# Reading a nanobody interface on RecX, one side chain at a time

A tyrosine stood out on this helical site, with its broad aromatic ring and a hydroxyl available for hydrogen bonding. Near it lay a hydrophobic patch bordered by lysine and arginine. The target was the regulatory protein RecX from Bacteroidia, possibly a single domain of it, and the binder was a nanobody (VHH). All structures here were predicted by computer, and all outcomes were calculated from their interfaces rather than measured.

Target sequence: MNEARDRALRKAKNLCAKSEKCAKDIKEKLRQWEIPIEFYEEIIEALYAGKFLDDLRYAESYVHDKIYLSKWGKQKVAFSLRSKDIADVTIQQALQEIDSERYEKGLLELLQKKEKSVKAKSVYEKKAKLIRFGVSRGFSMSEIDKILNEIV

Starting nanobody: QVQLVESGGGLVQAGGSLRLSCAASGFLDNILEEHWYRQAPGKEREWVAAILVIGGSTHYADSVKGRFTISRDNAKNTVYLQMNSLKPEDTAVYYCNVEKLNEFGESYYYWGQGTQVTVSA

Folding the sequences together gives this model.
């Protein structure tokens, strides 16, 4: 019992050392490792106390990866982080660190690439498809509006 | 969550003009397109015109091109259909329709109650 908890804590620390984790990620691992649920809270608390978990650090890493590398819009990133039980204030803090020029350039390049592959019979249909695509990637209508005229 | 109210219908002689209005209220975020449809007695509802809220591009059914003009007043959240050179075949109930996107880019549609347009010979 104490040995199983201690082994789980060491395994969780090793996971956190490899990449940022949120508490929900660790709880899923504890479930997979069949750790008794009564140990979850103390394991999570120990990970926070030791700085192995940090919600802002996690959110910043997640935002960087999804915005810059995966080319997600802020709305999709925020939705995904909320599903990971990250507080709204922490999500907004991480999103405020995004370089707006890099973000907008990423959207422009994403829509330019999509424009080349989209099949449309008119400029109207092409614009509608690009807007739908941008929204599905998590960009707002106002963000898309800002750059759409540069494409079509 | 979006309410649409059409107005401006009525009786007009062939060759005349009418201007339809569609006022939108409620939660108006993420509106992609606004449309006009019409339904004549005994016929299926048919698409007439569309406008993209972003950029204002327009699209028309062949039967109305050159005679009808769709436009939007963004400040009033109101779409208009200017109908010129009206024909008896244009007689129908005209419906306003809004296509709104959710956060996944999926479409949801809202309909107005319709306004009657009657074109006499």
């Amino acid at each position: 019992m104490n040995e199983a908890r201690d082994r789980a804590l060491r395994k969780a620390k090793n996971l956190c050392a490899k990449s940022e984790k949120c508490a929900k990620d660790i709880k899923e691992k504890l479930r997979q490792w069949e750790i008794p649920i009564e140990f979850y809270e103390e394991i999570i608390e120990a990970l926070y106390a030791g700085k192995f978990l940090d919600d802002l650090r996690y959110a910043e890493s997640y935002v960087h990866d999804k915005i810059y590398l995966s080319k997600w819009g802020k709305q999709k990133v925020a939705f995904s982080l909320r599903s990971k039980d990250i507080a709204d204030v922490t999500i907004q803090q991480a999103l405020q660190e995004i370089d707006s020029e890099r973000y907008e350039k990423g959207l422009l390049e994403l829509l330019q690439k999509k424009e080349k592959s989209v099949k449309a019979k008119s400029v109207y249909e092409k614009k509608a498809k690009l807007i739908r695509f941008g929204v599905s990637r998590g960009f707002s209508m106002s963000e898309i509006d800002k750059i759409l005229n540069e494409i079509v | 969550q979006v309410q649409l109210v059409e107005s401006g219908g009525g009786l007009v002689q062939a060759g005349g003009s009418l201007r339809l209005s569609c006022a939108a209220s409620g939660f108006l975020d993420n509106i992609l397109e606004e449309h006009w449809y019409r339904q004549a007695p005994g016929k299926e509802r048919e698409w007439v015109a569309a406008i993209l809220v972003i950029g204002g591009s327009t699209h028309y059914a062949d039967s109305v091109k050159g005679r009808f003009t769709i436009s939007r007043d963004n400040a009033k959240n109101t779409v208009y259909l200017q109908m010129n050179s009206l024909k008896p075949e244009d007689t129908a109930v005209y419906y306003c329709n809004v296509e709104k996107l959710n956060e996944f880019g999926e479409s949801y549609y809202y309909w107005g109650q319709g306004t009657q347009v009657t074109v006499s010979a």

Residues are numbered sequentially along each chain, without an antibody numbering scheme. The tyrosine, target Y124, met the binder's CDR1 and CDR2 loops, while CDR3 reached target R132, V135 and F79. Every substitution was made in the binder. Each design was compared with the reference, meaning the best design up to that point, initially the starting nanobody.

## 1. S57P

In CDR2, S57 rested against target Y124 and formed a hydrogen bond with K127. The predicted effect of proline was negative. P57 still touched the tyrosine, but the bond to K127 was gone. Proline has no polar side-chain group to offer a lysine, which probably explains the loss.

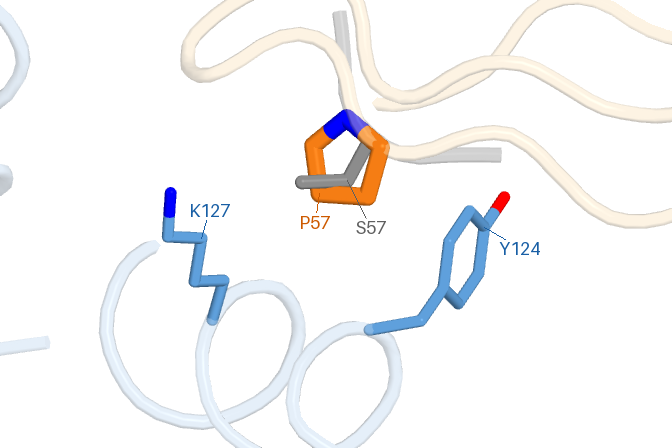
S57P beside target Y124 and K127, with the old side chain in gray, the new one in orange and target residues in blue. The close-ups each come from a single predicted structure, whose polar contacts are dashed; the text goes by what most predictions agree on, which may be fewer bonds.

## 2. L52V/G105F

L52 in CDR2 lay against target Y124, K127 and A128, while G105 in CDR3 only grazed R132, V135 and S136. This design ranked far lower, and no reliable binding arrangement emerged. Valine may have been too short for the leucine's place, or phenylalanine too bulky for the glycine's, but their effects could not be separated.

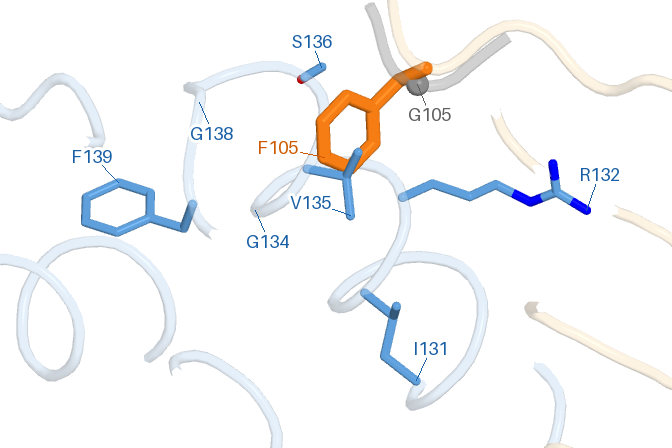
G105F, with the variant overlaid on the earlier pose, near target R132, V135 and S136.

## 3. I54L/S57D

Both substitutions fell in CDR2, where I54 contacted target I131, M141 and D145, and S57 met Y124 and K127. The result was a predicted gain, and this design became the reference.

L54 kept the isoleucine's partners. D57 packed against Y124 and K127 and formed a salt bridge with the lysine, while binder L52 additionally reached I131. Pairing a carboxylate with a positive side chain was a plausible source of the gain, although this design alone could not assign the credit.

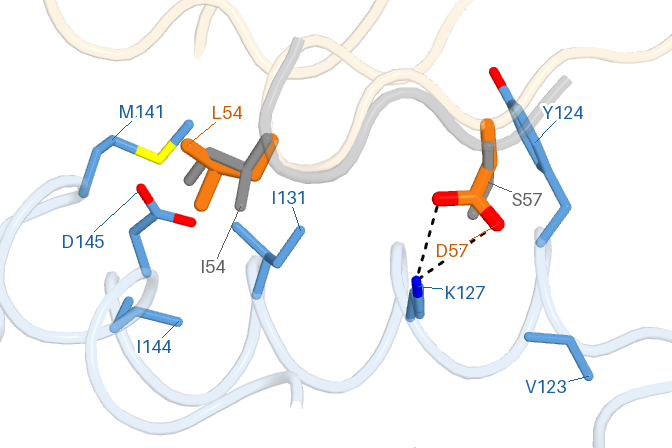
I54L and S57D among target Y124, K127, I131, M141 and D145.

## 4. I51L/F104L

I51 in CDR2 made only marginal contact with target Y124, and F104 in CDR3 now just brushed F79 and S136. The pair ranked lower. L51 remained at the fringe of the tyrosine, and L104 kept only a faint contact with S136. Such small changes did not clearly explain the loss.

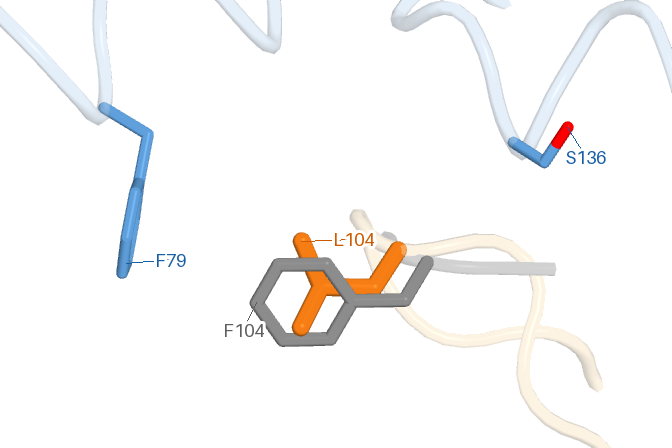
F104L near target F79 and S136.

## 5. I51F/L101A

Here the substitutions replaced I51, at the edge of target Y124, and L101, a CDR3 residue nestled against R132 and V135. A large predicted loss followed, and the complex could not be modelled with confidence. Alanine would remove most of the leucine's nonpolar surface, and a ring at position 51 might disturb CDR2. Either or both could have been responsible.

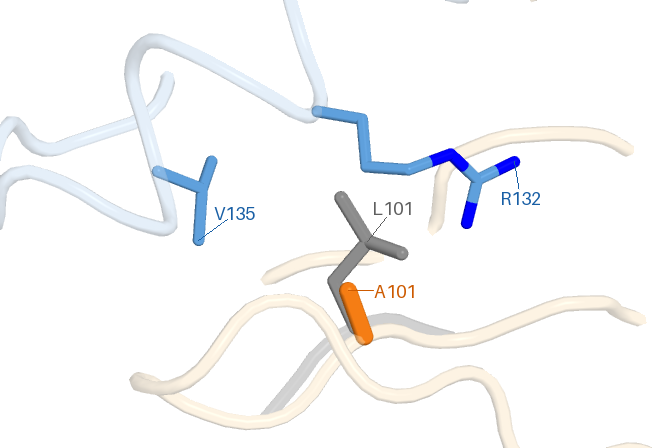
L101A, with the variant overlaid on the earlier pose, beside target R132 and V135.

## 6. I31V

I31 in CDR1 scarcely reached target M141. Shortening it to valine left the ranking essentially unchanged, so the reference stayed. V31 was equally peripheral, suggesting that the missing methyl group had contributed little.

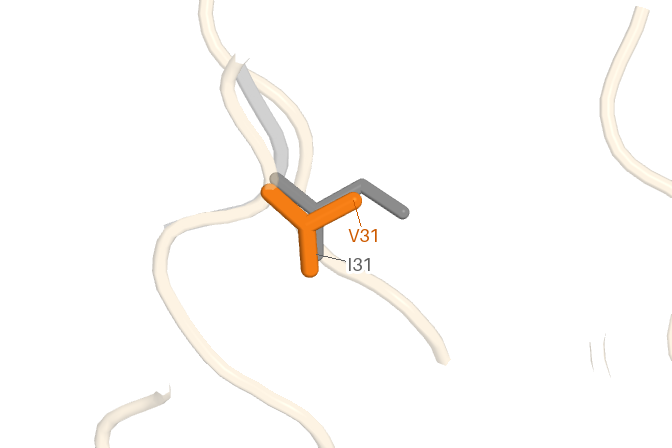
I31V, with no target residue close enough to be drawn.

## 7. L101F

This substitution enlarged the CDR3 leucine that packed against target R132 and V135. Its predicted effect was strongly negative. F101 kept V135 and reached M141 but left R132, which binder L32 now touched. The rigid ring apparently could not fill the leucine's place, so being hydrophobic was not sufficient here.

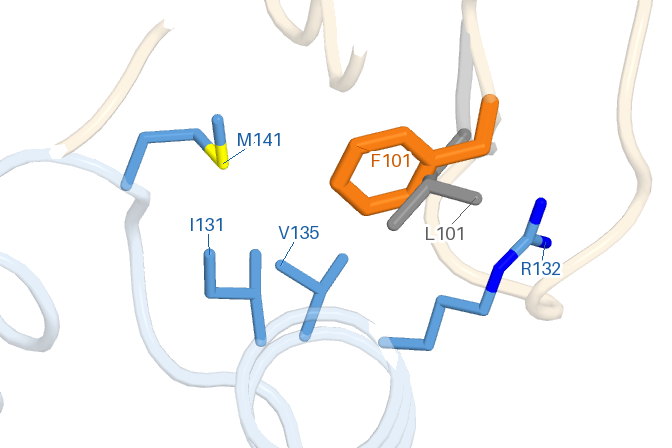
L101F among target I131, R132, V135 and M141.

## 8. I51T

Threonine, smaller and more polar, replaced the isoleucine that skimmed target Y124. The design ranked lower. T51 was just as marginal a contact, but its neighbor L52 no longer packed against target I131. Since every design altering position 51 had fared worse, isoleucine may have helped indirectly by supporting the shape of CDR2.

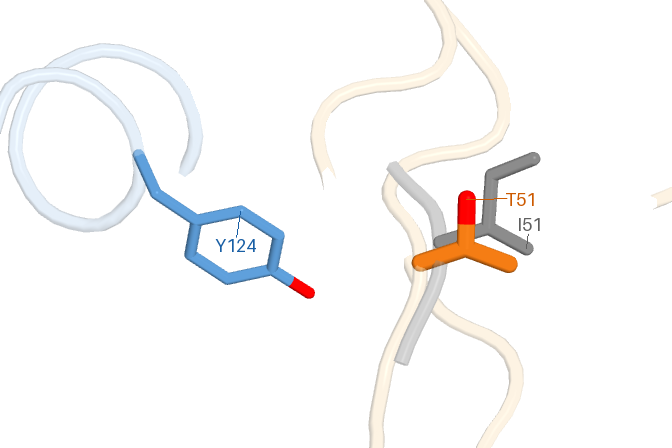
I51T near target Y124.

## 9. E103M

E103 in CDR3 hovered at the limit of contact with target F79, V135 and S136. Methionine brought a predicted gain and was carried into the new reference. M103 packed directly against F79. A flexible, nonpolar chain probably suited the aromatic ring better than a carboxylate, which is costly to withdraw from water without a polar partner.

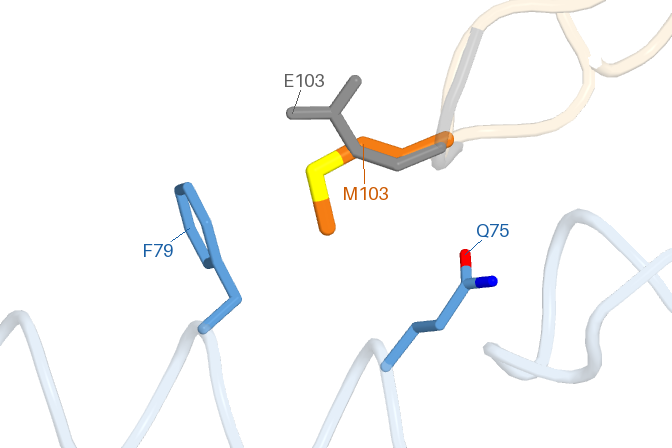
E103M beside target Q75 and F79.

## 10. L32F

L32 in CDR1 sat against target I131 in the hydrophobic patch. With phenylalanine there, the design ranked far lower. The binder shifted on the target, and F32 lay against K76 and F79 instead. The ring may have been too large for the original space, so that its new contacts came at the expense of the earlier fit.

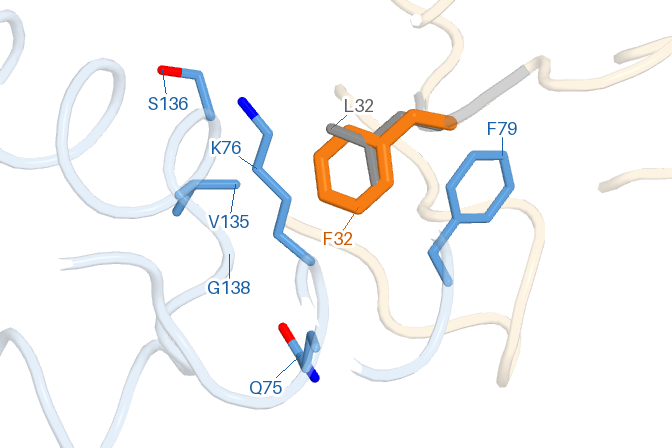
L32F, with the earlier binder overlaid on the variant's pose, near target K76, F79 and V135.

## 11. E33K

This substitution reversed the charge of E33, a CDR1 residue that packed against target Y124 and hydrogen-bonded to it. The predicted effect was positive, and K33 joined the reference.

Lysine preserved both interactions with the tyrosine, and the backbone of binder G105 gained a hydrogen bond to target R132. A small adjustment of CDR3 may therefore have contributed. Simple charge complementarity was an unlikely explanation, since K33 formed no salt bridge and this part of the target was itself basic.

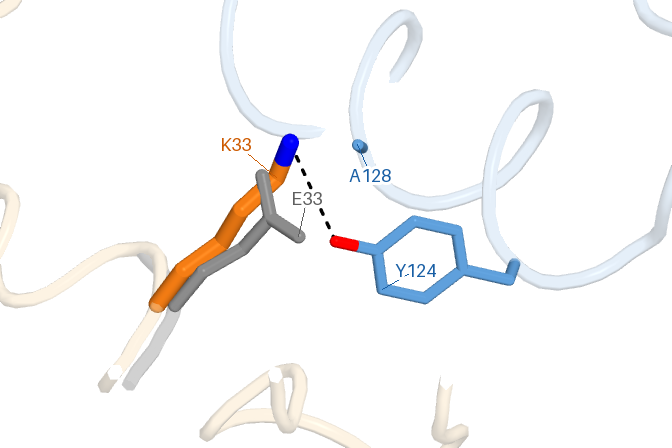
E33K beside target Y124 and A128.

## 12. N30F

N30 in CDR1 leaned on target M141. Phenylalanine produced neither a clear predicted gain nor a loss, and was not kept. F30 spread across Q75, V135, S140 and M141, yet the wider contact did not improve the ranking, for reasons the contacts left unclear.

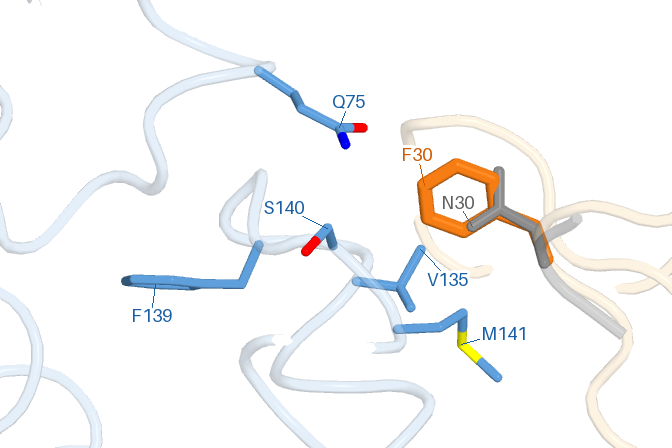
N30F among target Q75, V135, S140 and M141.

## 13. A50P/L52F

In CDR2, A50 was barely within reach of target Y124, whereas L52 packed against Y124, K127 and A128. Together the substitutions gave a large predicted loss. P50 moved onto the tyrosine and F52 added I131 to the leucine's partners, but binder D57 lost its packing against Y124. Crowding around the tyrosine or backbone strain from proline could have outweighed the added contacts.

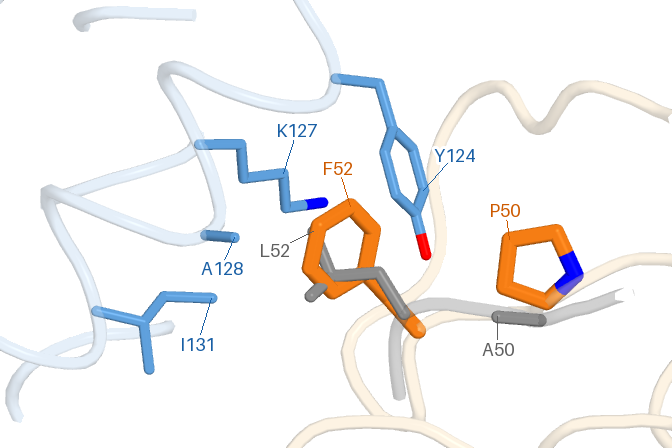
L52F and A50P near target Y124, K127, A128 and I131.

## 14. L32M/L52F

This design combined a change at L32, which touched target I131, with the same enlargement of L52 beside Y124, K127 and A128. It ranked lower.

M32 contacted A128, I131 and M141, and F52 again reached I131. Elsewhere, binder L54 gained a backbone hydrogen bond to K127 and L101 reached M141. However, binder N30 lost its packing on M141, L54 on I131 and D57 on Y124. That last loss occurred in both F52 designs, hinting that the ring displaced its neighbors, though it was never tested alone.

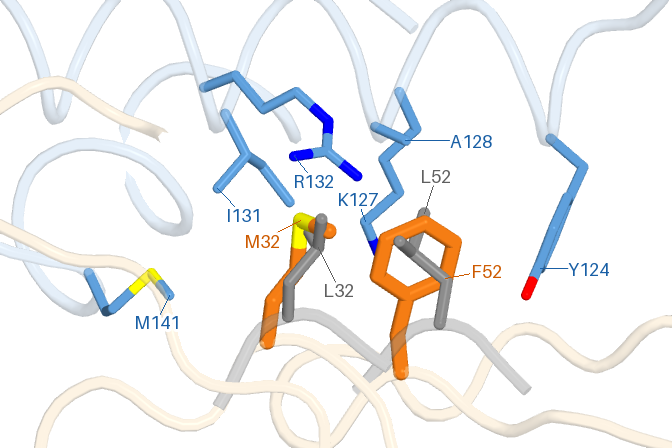
L52F and L32M among target Y124, K127, A128, I131 and M141.

## 15. K33R/F104L

K33 packed against and hydrogen-bonded to target Y124, while F104 lightly touched S136. The predicted effect was neutral, and the reference was retained. R33 kept the tyrosine interactions and binder L32 gained contact with A128, but the arginine's positive charge lay close to target R132, so small benefits and costs may have cancelled. L104 stayed peripheral. Its apparent tolerance here pointed tentatively to I51L as the cause of the loss in design 4.

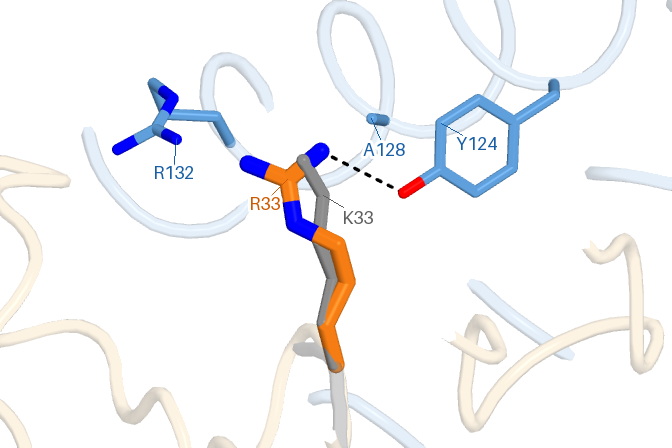
K33R near target Y124, A128 and R132.

## 16. L54I

L54, by now in contact with target I131, M141, I144 and D145, was returned to the original isoleucine. The design ranked about level with the reference, which kept its leucine. I54 lost only the contact with I144. Either isomer seemed to fit, suggesting that S57D had supplied most of the gain in design 3.

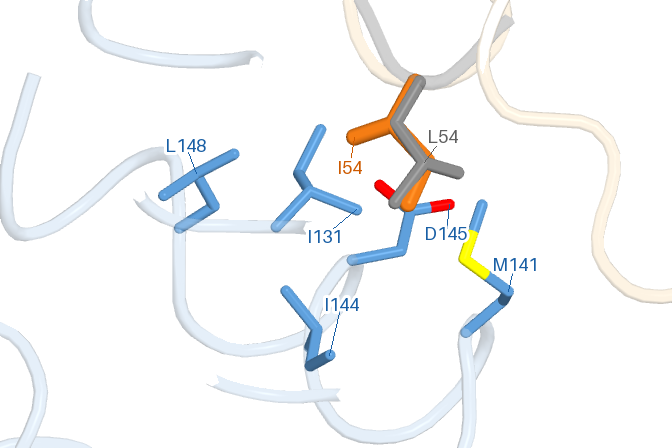
L54I among target I131, M141, I144 and D145.

## The resulting nanobody and its site

The best design overall was design 11, carrying E33K/I54L/S57D/E103M. It ranked far higher than the starting nanobody and its interface was predicted with confidence, although actual binding remained untested.

Final nanobody: QVQLVESGGGLVQAGGSLRLSCAASGFLDNILKEHWYRQAPGKEREWVAAILVLGGDTHYADSVKGRFTISRDNAKNTVYLQMNSLKPEDTAVYYCNVEKLNMFGESYYYWGQGTQVTVSA

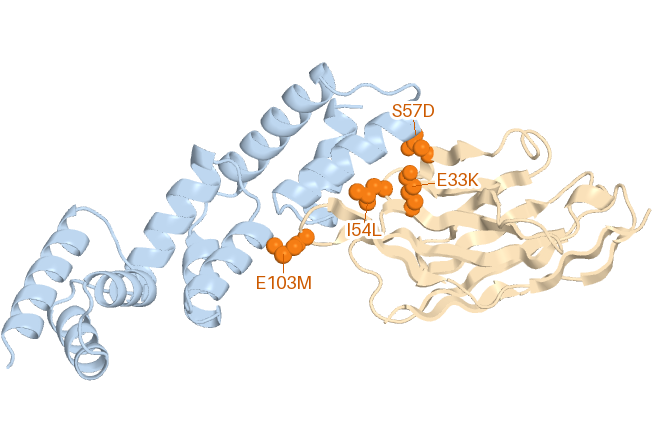
The whole final complex, with the target in pale blue, the binder in pale orange and side chains that differ from the start as orange spheres.

The predictions favored a close fit around target Y124, supplied by binder K33, L52, D57 and H59, with the acidic side chain at position 57 paired to target K127. On the hydrophobic patch they favored medium-sized aliphatic residues: binder L32 against I131, leucine or isoleucine at 54 against I131 and M141, and L101 against V135 and R132. Target F79 was better served by methionine than by glutamate at binder position 103. Target R132 drew polar partners from binder E99, S107 and the G105 backbone, although E99 and S107, like H59, were never varied.

The predictions argued against phenylalanine at binder positions 32 and 101, proline at 57 and replacement of I51. Evidence against changing A50, L52 or G105 was weaker because it came only from paired substitutions, while positions 30 and 31 tolerated what was tried. Overall, the modelled site favored matched shape and well-placed polar partners over added bulk.